A nanobody against an IclR-type helix-turn-helix protein

The surface this nanobody covers is a helical face of an HTH iclR-type domain-containing protein from Rhodobacterales, with acidic, basic and nonpolar side chains and flanking loops. Every structure here is computed, and each change in binding is a prediction rather than a measurement.

The target sequence is: MNDIRARLDGVRREIEKLKAQESLLLDMLDETPAPKQVRAAKGSVKTTVLDLLDEVGRSGLNAATAVDLAKEKGIDLERGSVSSLLSRLKTDGIVTYDGSAYRLKKFTEMPGITPLRTSSDRSF

The starting nanobody is: QVQLVESGGGLVQAEGSLRLSCLVSGDTSRTYSIGWYRQAPGKQREFVARIFSSGHLNYADSVRGRFTISKDNSKKTLYLQMGSLQPEDTAVYYCRLASYYDYWGQGTQVTVSS

Here is the predicted structure of the unmutated complex.
Amino acid sequence: MNDIRARLDGVRREIEKLKAQESLLLDMLDETPAPKQVRAAKGSVKTTVLDLLDEVGRSGLNAATAVDLAKEKGIDLERGSVSSLLSRLKTDGIVTYDGSAYRLKKFTEMPGITPLRTSSDRSF
Amino acid sequence: QVQLVESGGGLVQAEGSLRLSCLVSGDTSRTYSIGWYRQAPGKQREFVARIFSSGHLNYADSVRGRFTISKDNSKKTLYLQMGSLQPEDTAVYYCRLASYYDYWGQGTQVTVSS
């Protein structure tokens, strides 16, 4: 256990070093756009993930997709935290899960057909 | 380090179809997503469609059901199949590769006549 964790930490440090070297070389080439600055979410992870869910709409997202979409926006989300949050949002009834993707409830209507009936209509 | 070259734009009549291509060259190992954006005259650039590195697809509501994004990794080419085209689809279409760096192509003009 300790040996595997130490190996992982070493690999992570080497990745960070290589990223820094890559950024420097790209700046030296002049022809490559400046790298994005990746930062932690300014608000809560919940607020960020809800904004991402709203952006992707009916396509939905999973934790990996949410991390990638956040990185497009210069936001670094921890995948485990996103995964736990999506599960909680599902339990709280805020999102639905179809076996591959989470969606805000408002985006889970049947494709191409708007339901003709609501719970209020059923009351009649 | 990444270059994107769009092609396939042109003039097409309403209800017609068009297929855009985006040839990708360079190091794509750290890609978060690849996709299409468009900009109509006098408007801000808007999202059209993208493929995340996981393979998950995302479409703007305005094109869902009419446009299909796909890629061929062996040809390093991203595609946008556009069907049921309308005059409001007239725009310059840009290929974007999102990674540590944002890469954009030069754009290809699509004009839909009524």
């Amino acid at each position: 256990m300790n040996d595997i964790r130490a190996r992982l930490d070493g690999v992570r440090r080497e990745i960070e070093k290589l990223k820094a070297q890559e950024s420097l070389l790209l700046d030296m080439l002049d022809e490559t756009p400046a790298p994005k600055q990746v930062r932690a979410a300014k608000g809560s992870v919940k607020t960020t993930v809800l904004d991402l869910l709203d952006e992707v709409g009916r396509s939905g997202l999973n934790a990996a997709t949410a991390v990638d979409l956040a990185k497009e926006k210069g936001i670094d989300l921890e995948r485990g935290s996103v995964s736990s949050l999506l599960s909680r949002l599902k339990t709280d009834g805020i999102v639905t899960y179809d076996g591959s993707a989470y969606r805000l409830k408002k985006f889970t209507e049947m494709p191409g057909i708007t339901p003709l009936r609501t719970s209020s209509d059923r009351s009649f | 380090q990444v270059q994107l070259v769009e092609s396939g734009g042109g003039l097409v009549q309403a209800e017609g179809s068009l297929r855009l291509s985006c040839l990708v060259s360079g190091d794509t190992s750290r890609t978060y997503s690849i996709g299409w954006y468009r900009q109509a005259p006098g408007k801000q650039r808007e999202f059209v469609a993208r493929i995340f590195s996981s393979g998950h697809l995302n479409y703007a509501d305005s094109v869902r059901g009419r446009f299909t994004i796909s890629k061929d990794n062996s040809k390093k080419t991203l595609y946008l199949q556009m069907g049921s085209l309308q005059p409001e689809d007239t725009a310059v279409y840009y290929c974007r590769l999102a990674s540590y760096y944002d890469y954009w192509g030069q754009g290809t003009q699509v004009t839909v006549s009524s």

Residues are numbered sequentially along each chain, not by an antibody scheme. Each round mutates the incumbent, the best design so far, and is compared with it.

Would the binder be predicted to bind better or worse after R96→K in CDR3? Better. The arginine forms a salt bridge with target E72 but sits near the like charge of target K36. Lysine only grazes E72, and the pose shifts, costing some packing by binder D102 and Y103. Relief of the repulsion may outweigh these losses. This becomes the incumbent.

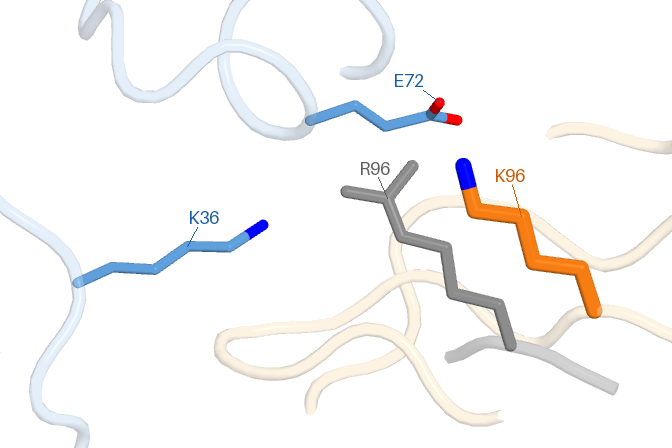
R96→K beside target K36 and E72, with the old side chain gray, the new one orange and target residues blue. In every panel, a dashed line is a polar contact in that particular model; a bond that most other predictions lack is treated as absent in the text.

Is N58→W in CDR2 a predicted help, a hindrance, or neither? A large hindrance. Asparagine hydrogen-bonds to target S59 and the backbone of target V56. Tryptophan packs against both and reaches L69, but makes neither bond, and in the shifted pose binder R50 loses its salt bridge to target E55. Extra bulk seems a poor trade for these polar contacts.

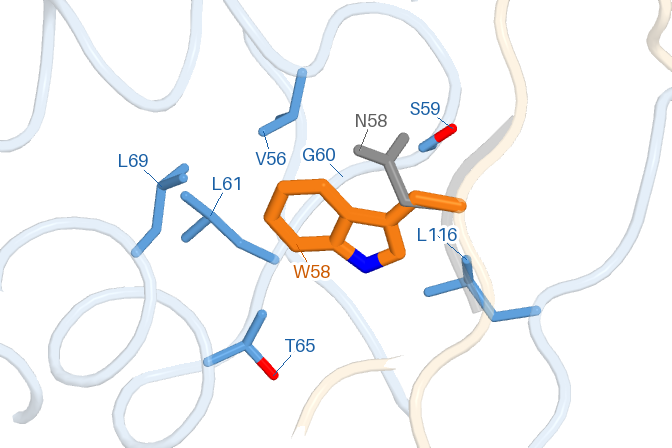
N58→W near target V56, S59 and L69.

Does R30→I in CDR1 raise, lower or preserve predicted binding? It lowers it sharply, leaving no reliable pose. The arginine has no steady contact with the target, so the contacts do not explain this.

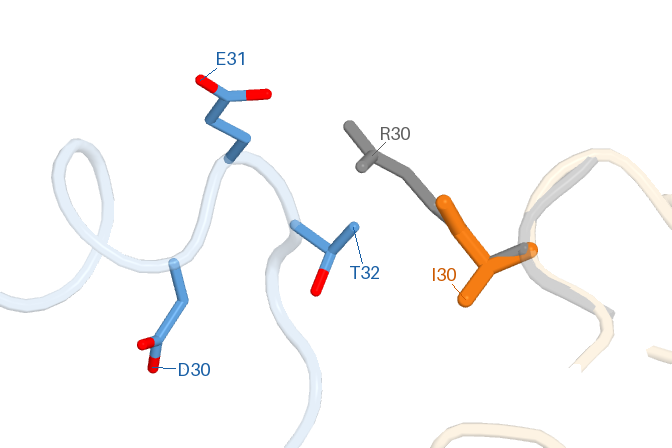
R30→I laid onto the incumbent's pose, near target D30, E31 and T32.

Should binding be better or worse after F52→L in CDR2? Far worse, by prediction. Phenylalanine rests on target T65 and L69, while the leucine variant cannot be placed with confidence. Leucine is also hydrophobic, so the ring's broad, flat shape probably matters.

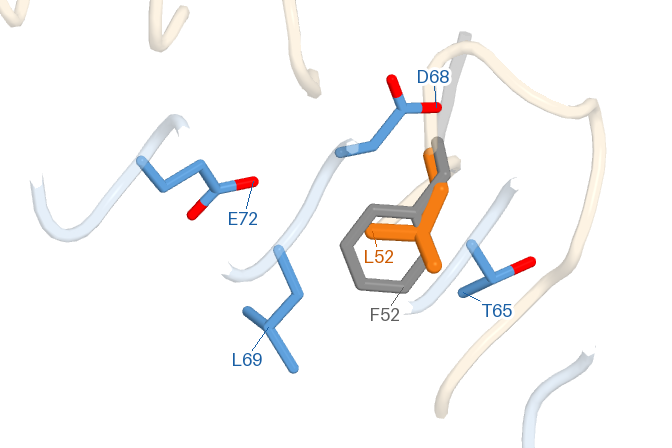
F52→L laid onto the incumbent's pose, near target T65 and L69.

What is the predicted verdict on Y32→V in CDR1? A hindrance. Tyrosine lies against target K71 and E72. Valine, in a shifted pose, touches D68 and K71 but lets go of E72, perhaps because it is too short to span these side chains.

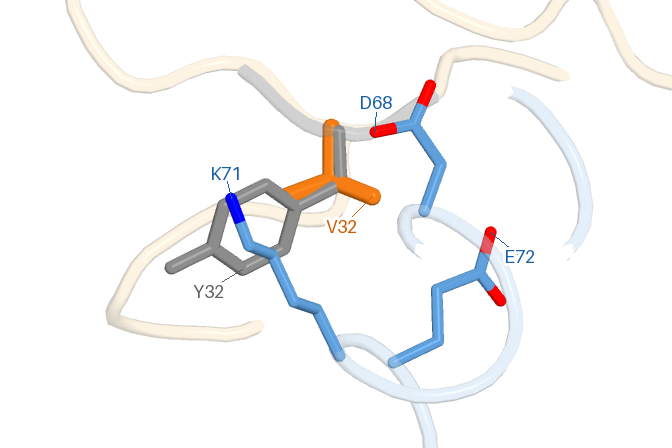
Y32→V beside target D68, K71 and E72.

Does S54→N in CDR2 raise, lower or preserve expected binding? It lowers it. Serine hydrogen-bonds to target T65. The pose moves, and the longer asparagine merely brushes T65 and nearby residues, so losing that bond is a plausible cause.

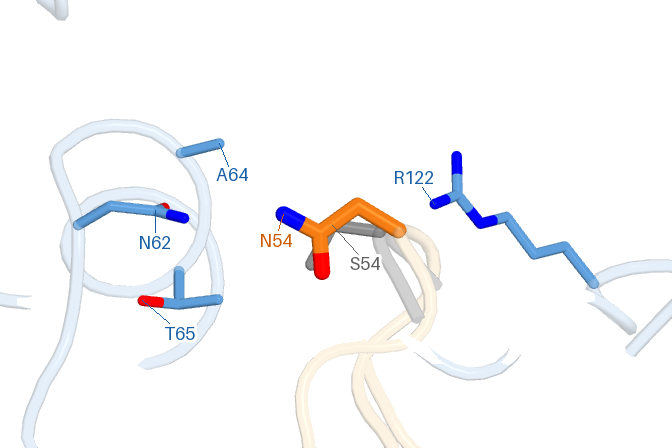
S54→N near target N62, A64 and T65.

Would modelled binding be better or worse after N58→S? Far worse, with no trustworthy pose. Serine can form hydrogen bonds, but it may lack the reach to replace asparagine's contacts with target V56 and S59.

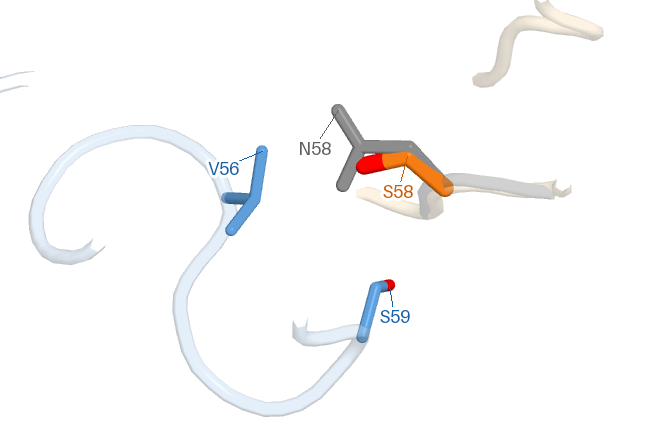
N58→S laid onto the incumbent's pose, near target V56 and S59.

Do Y32→F, S54→N and, in CDR3, A98→S together help or hinder predicted binding? Neither, really, so the incumbent stays. In a shifted pose, phenylalanine keeps the tyrosine's packing on target K71 and E72 and adds D68. Asparagine now hydrogen-bonds to target N62 and T65, and the new serine bonds to target K36 while still touching E72. The cost of S54→N evidently depends on its company, though no single mutation can be credited with offsetting it.

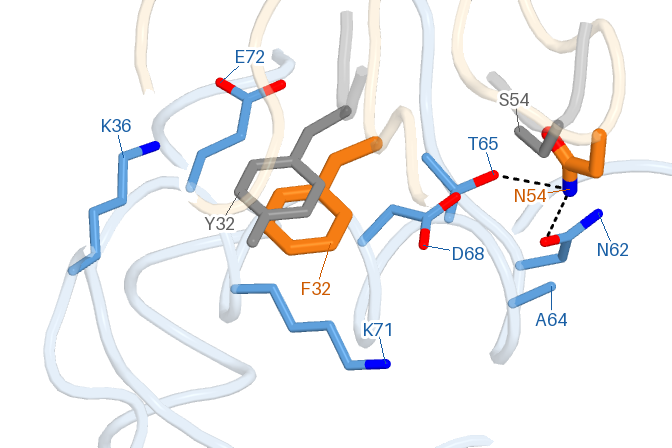
Y32→F and S54→N, with target N62, T65, D68, K71 and E72.

Does Y59→I in CDR2 raise, lower or preserve predicted binding? It raises it. The backbone bond to target S59 survives, and isoleucine adds packing on target L116. As the pose shifts, binder L57 meets target R117, and binder V24 and I34 meet target F124, although binder N58 loses its bond to the target V56 backbone. Engaging the target's C-terminal tail likely accounts for the gain, and this is the new incumbent.

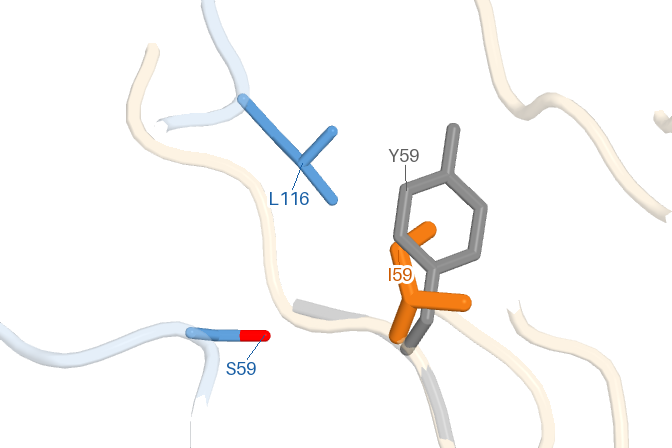
Y59→I beside target S59 and L116.

Would the binder be expected to do better or worse with F52→L plus S99→T and Y101→L in CDR3? Far worse, and no dependable pose emerges. In the incumbent, F52 covers target T65 and L69, the S99 backbone bonds to target K36, and Y101 packs on target S23, A34 and P35. F52→L was already damaging alone, so this says little about the other two.

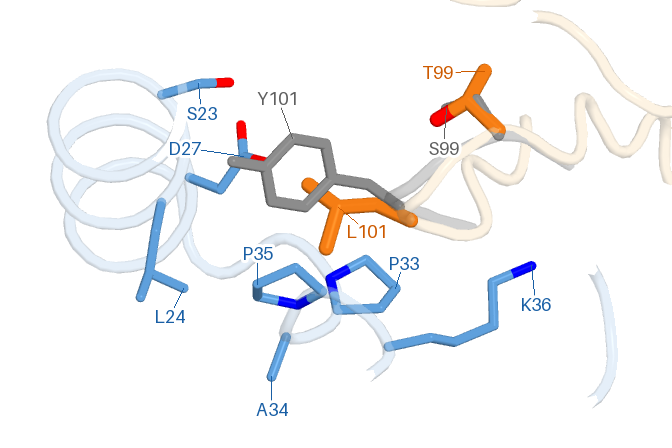
Y101→L and S99→T laid onto the incumbent's pose, near target S23, A34, P35 and K36.

Are T28→A and I34→L in CDR1, with I59→L, a predicted help or hindrance? A large hindrance. The first two positions lose touch with target F124, and leucine 59 keeps its backbone bond but leaves target L116. Binder L57 also releases target R117 and T118, and binder S54 loses its bond to T65. The grip on the tail appears sensitive to side-chain shape, though the blame cannot be divided.

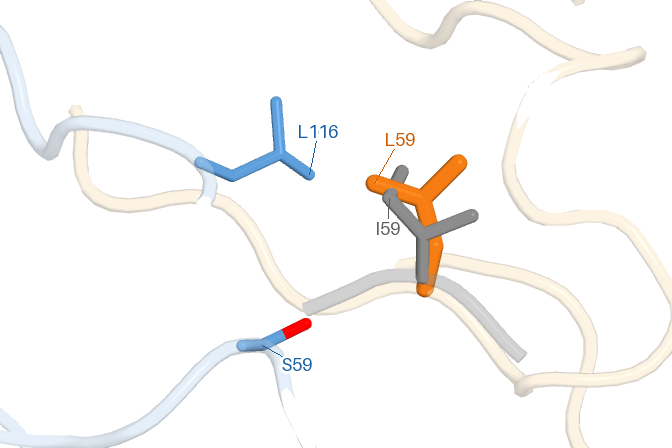
I59→L beside target S59 and L116.

Does G55→S in CDR2 raise, lower or preserve computed binding? It lowers it greatly, and the pose becomes uncertain. Glycine lightly touches target T118 and S119. There may be no room for a side chain, or the loop may need a backbone conformation that favors glycine.

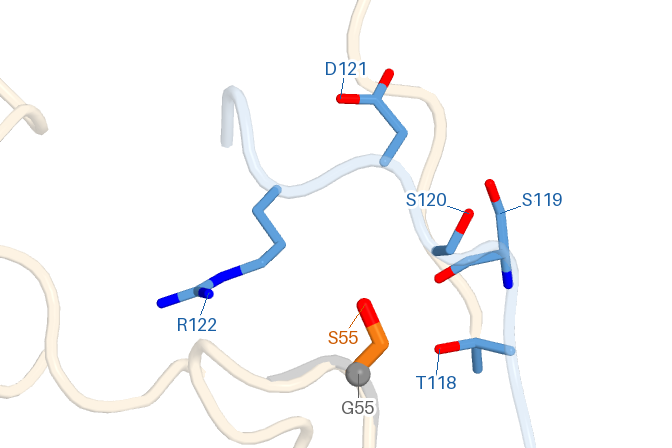
G55→S laid onto the incumbent's pose, near target T118 and S119.

Would predicted binding be better or worse after H56→F in CDR2, with A98→S and S99→T? Better. Histidine hydrogen-bonds to the backbone of target S59 and G60 and packs on G60 and T65. Phenylalanine gives up the bonds but extends the packing to target L61, N62, S100, A101 and R117. Binder S98 adds a bond to target K36, and T99 keeps the backbone bond there. Burying the ring is an appealing explanation, but it is not tested alone. All three mutations enter the incumbent.

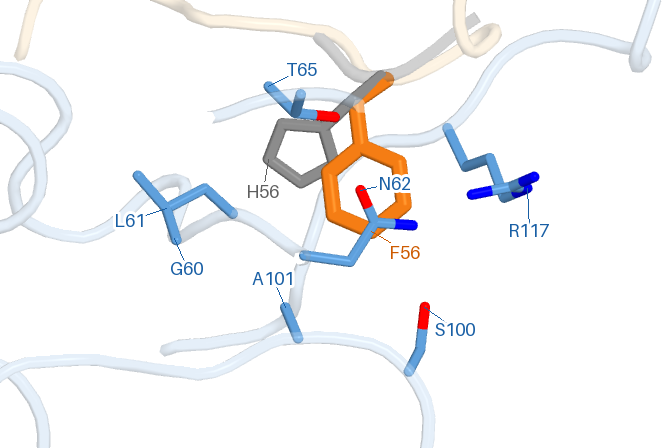
H56→F among target G60, L61, N62, T65, S100, A101 and R117.

What is the predicted verdict on L57→T in CDR2, combined with the reversions I59→Y and T99→S? A large hindrance. Threonine trades leucine's packing along target L116, R117 and T118 for a hydrogen bond to the L116 backbone. Tyrosine leaves L116 and only skims target S59, while position 99 keeps its backbone bond. Lost nonpolar contact with the tail again seems the likeliest cause.

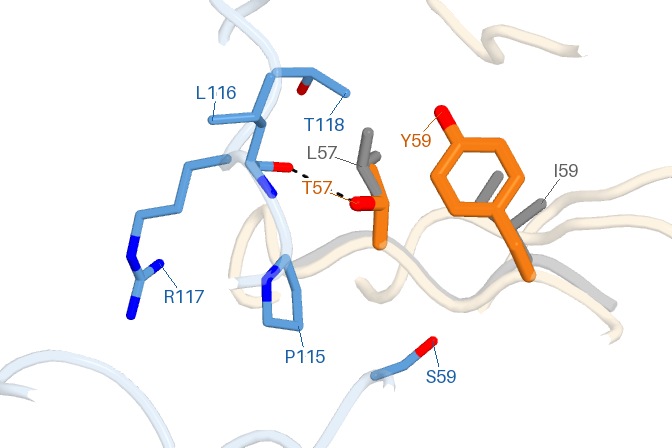
L57→T and I59→Y near target S59, L116, R117 and T118.

Do T31→I and S33→A in CDR1, with D102→S in CDR3, raise, lower or preserve expected binding? They lower it steeply. Position 31 makes no steady contact either way, but alanine removes the hydrogen bond to target E72, and serine removes the salt bridge to target K36. The pose shifts: binder K96 and S98 pick up E72 and F52 reaches target D68, while binder R50, S53 and S54 lose their bonds to target E55, D68 and T65, respectively. The rearranged network appears to be a poor substitute.

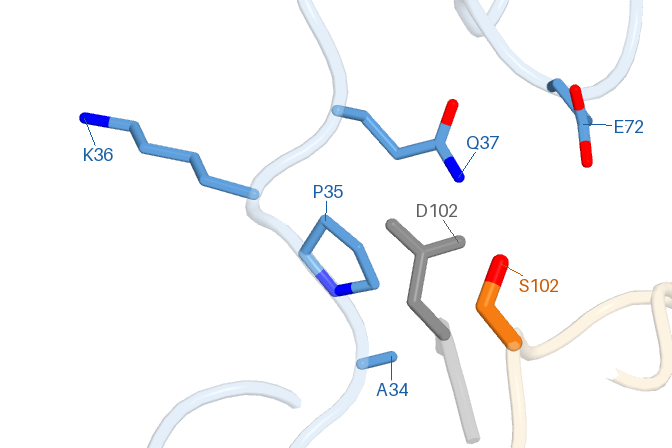
D102→S near target A34, P35 and K36.

Should the binder fare better or worse after S54→D? Far worse, in the prediction, with no convincing pose. Aspartate replaces the hydroxyl that bonds to target T65 and would put a negative charge near target D68, which may be why it fares worse than neutral asparagine.

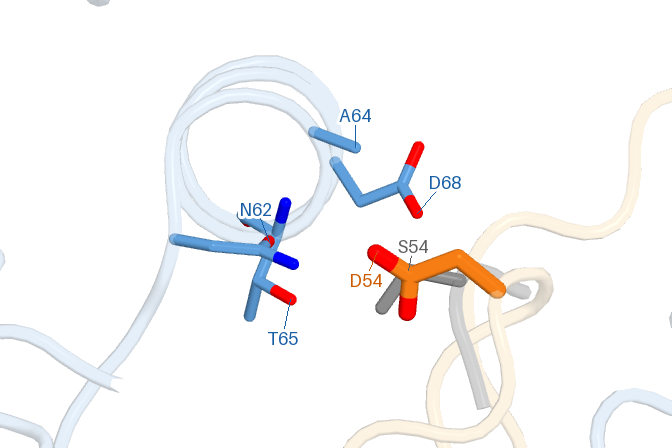
S54→D laid onto the incumbent's pose, near target T65 and D68.

Is N58→E a predicted help, a hindrance, or neither? A large hindrance, leaving the pose unresolved. Asparagine still packs on target V56 and S59 and bonds to S59. With tryptophan, serine and glutamate all doing badly, the site seems to need both the size and the neutral amide of asparagine.

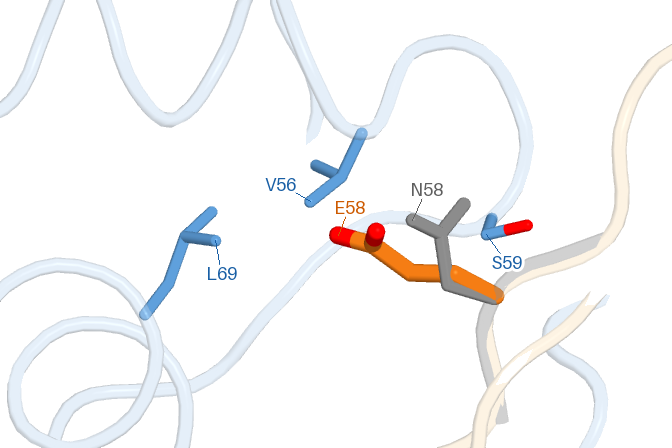
N58→E laid onto the incumbent's pose, near target V56, S59 and L69.

The best design overall carries H56→F, Y59→I, R96→K, A98→S and S99→T. It is predicted to bind far better than the start, with a confidently modelled interface.

Its sequence is: QVQLVESGGGLVQAEGSLRLSCLVSGDTSRTYSIGWYRQAPGKQREFVARIFSSGFLNIADSVRGRFTISKDNSKKTLYLQMGSLQPEDTAVYYCKLSTYYDYWGQGTQVTVSS

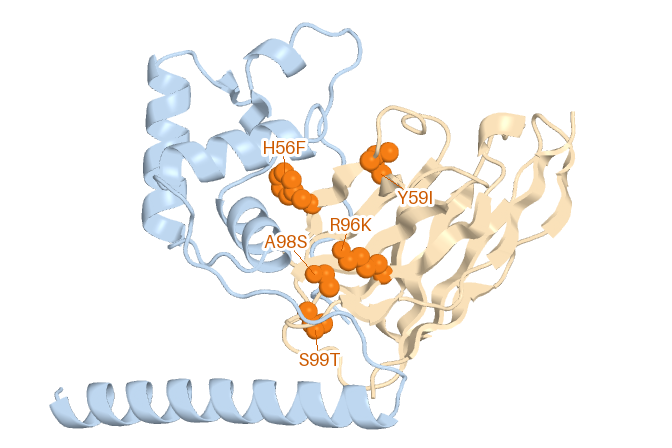
The final complex, with the target pale blue, the binder pale orange and the side chains that differ from the start as orange spheres.

Against this target, the predictions favor a CDR2 that carries much of the interface: an aromatic F52 on target T65 and L69, a small hydroxyl at 54, glycine at 55 and asparagine at 58. They favor nonpolar contact with the target's tail, with binder L57 and I59 along L116 to T118 and binder I34 on F124. F56 fits between the target's loops, though its support comes only from a combined change.

Around that core, the favored design lays an aromatic residue at 32 across target D68, K71 and E72. It keeps binder S33, R50 and S53 as partners for the target's acidic side chains, and meets target K36 with binder S98, D102 and the backbone at 99. The predictions argue against arginine at 96 beside that lysine, acids at 54 or 58, smaller aliphatic replacements for the rings at 32 and 52, and assuming that a residue without steady contacts, such as binder R30, is free to change.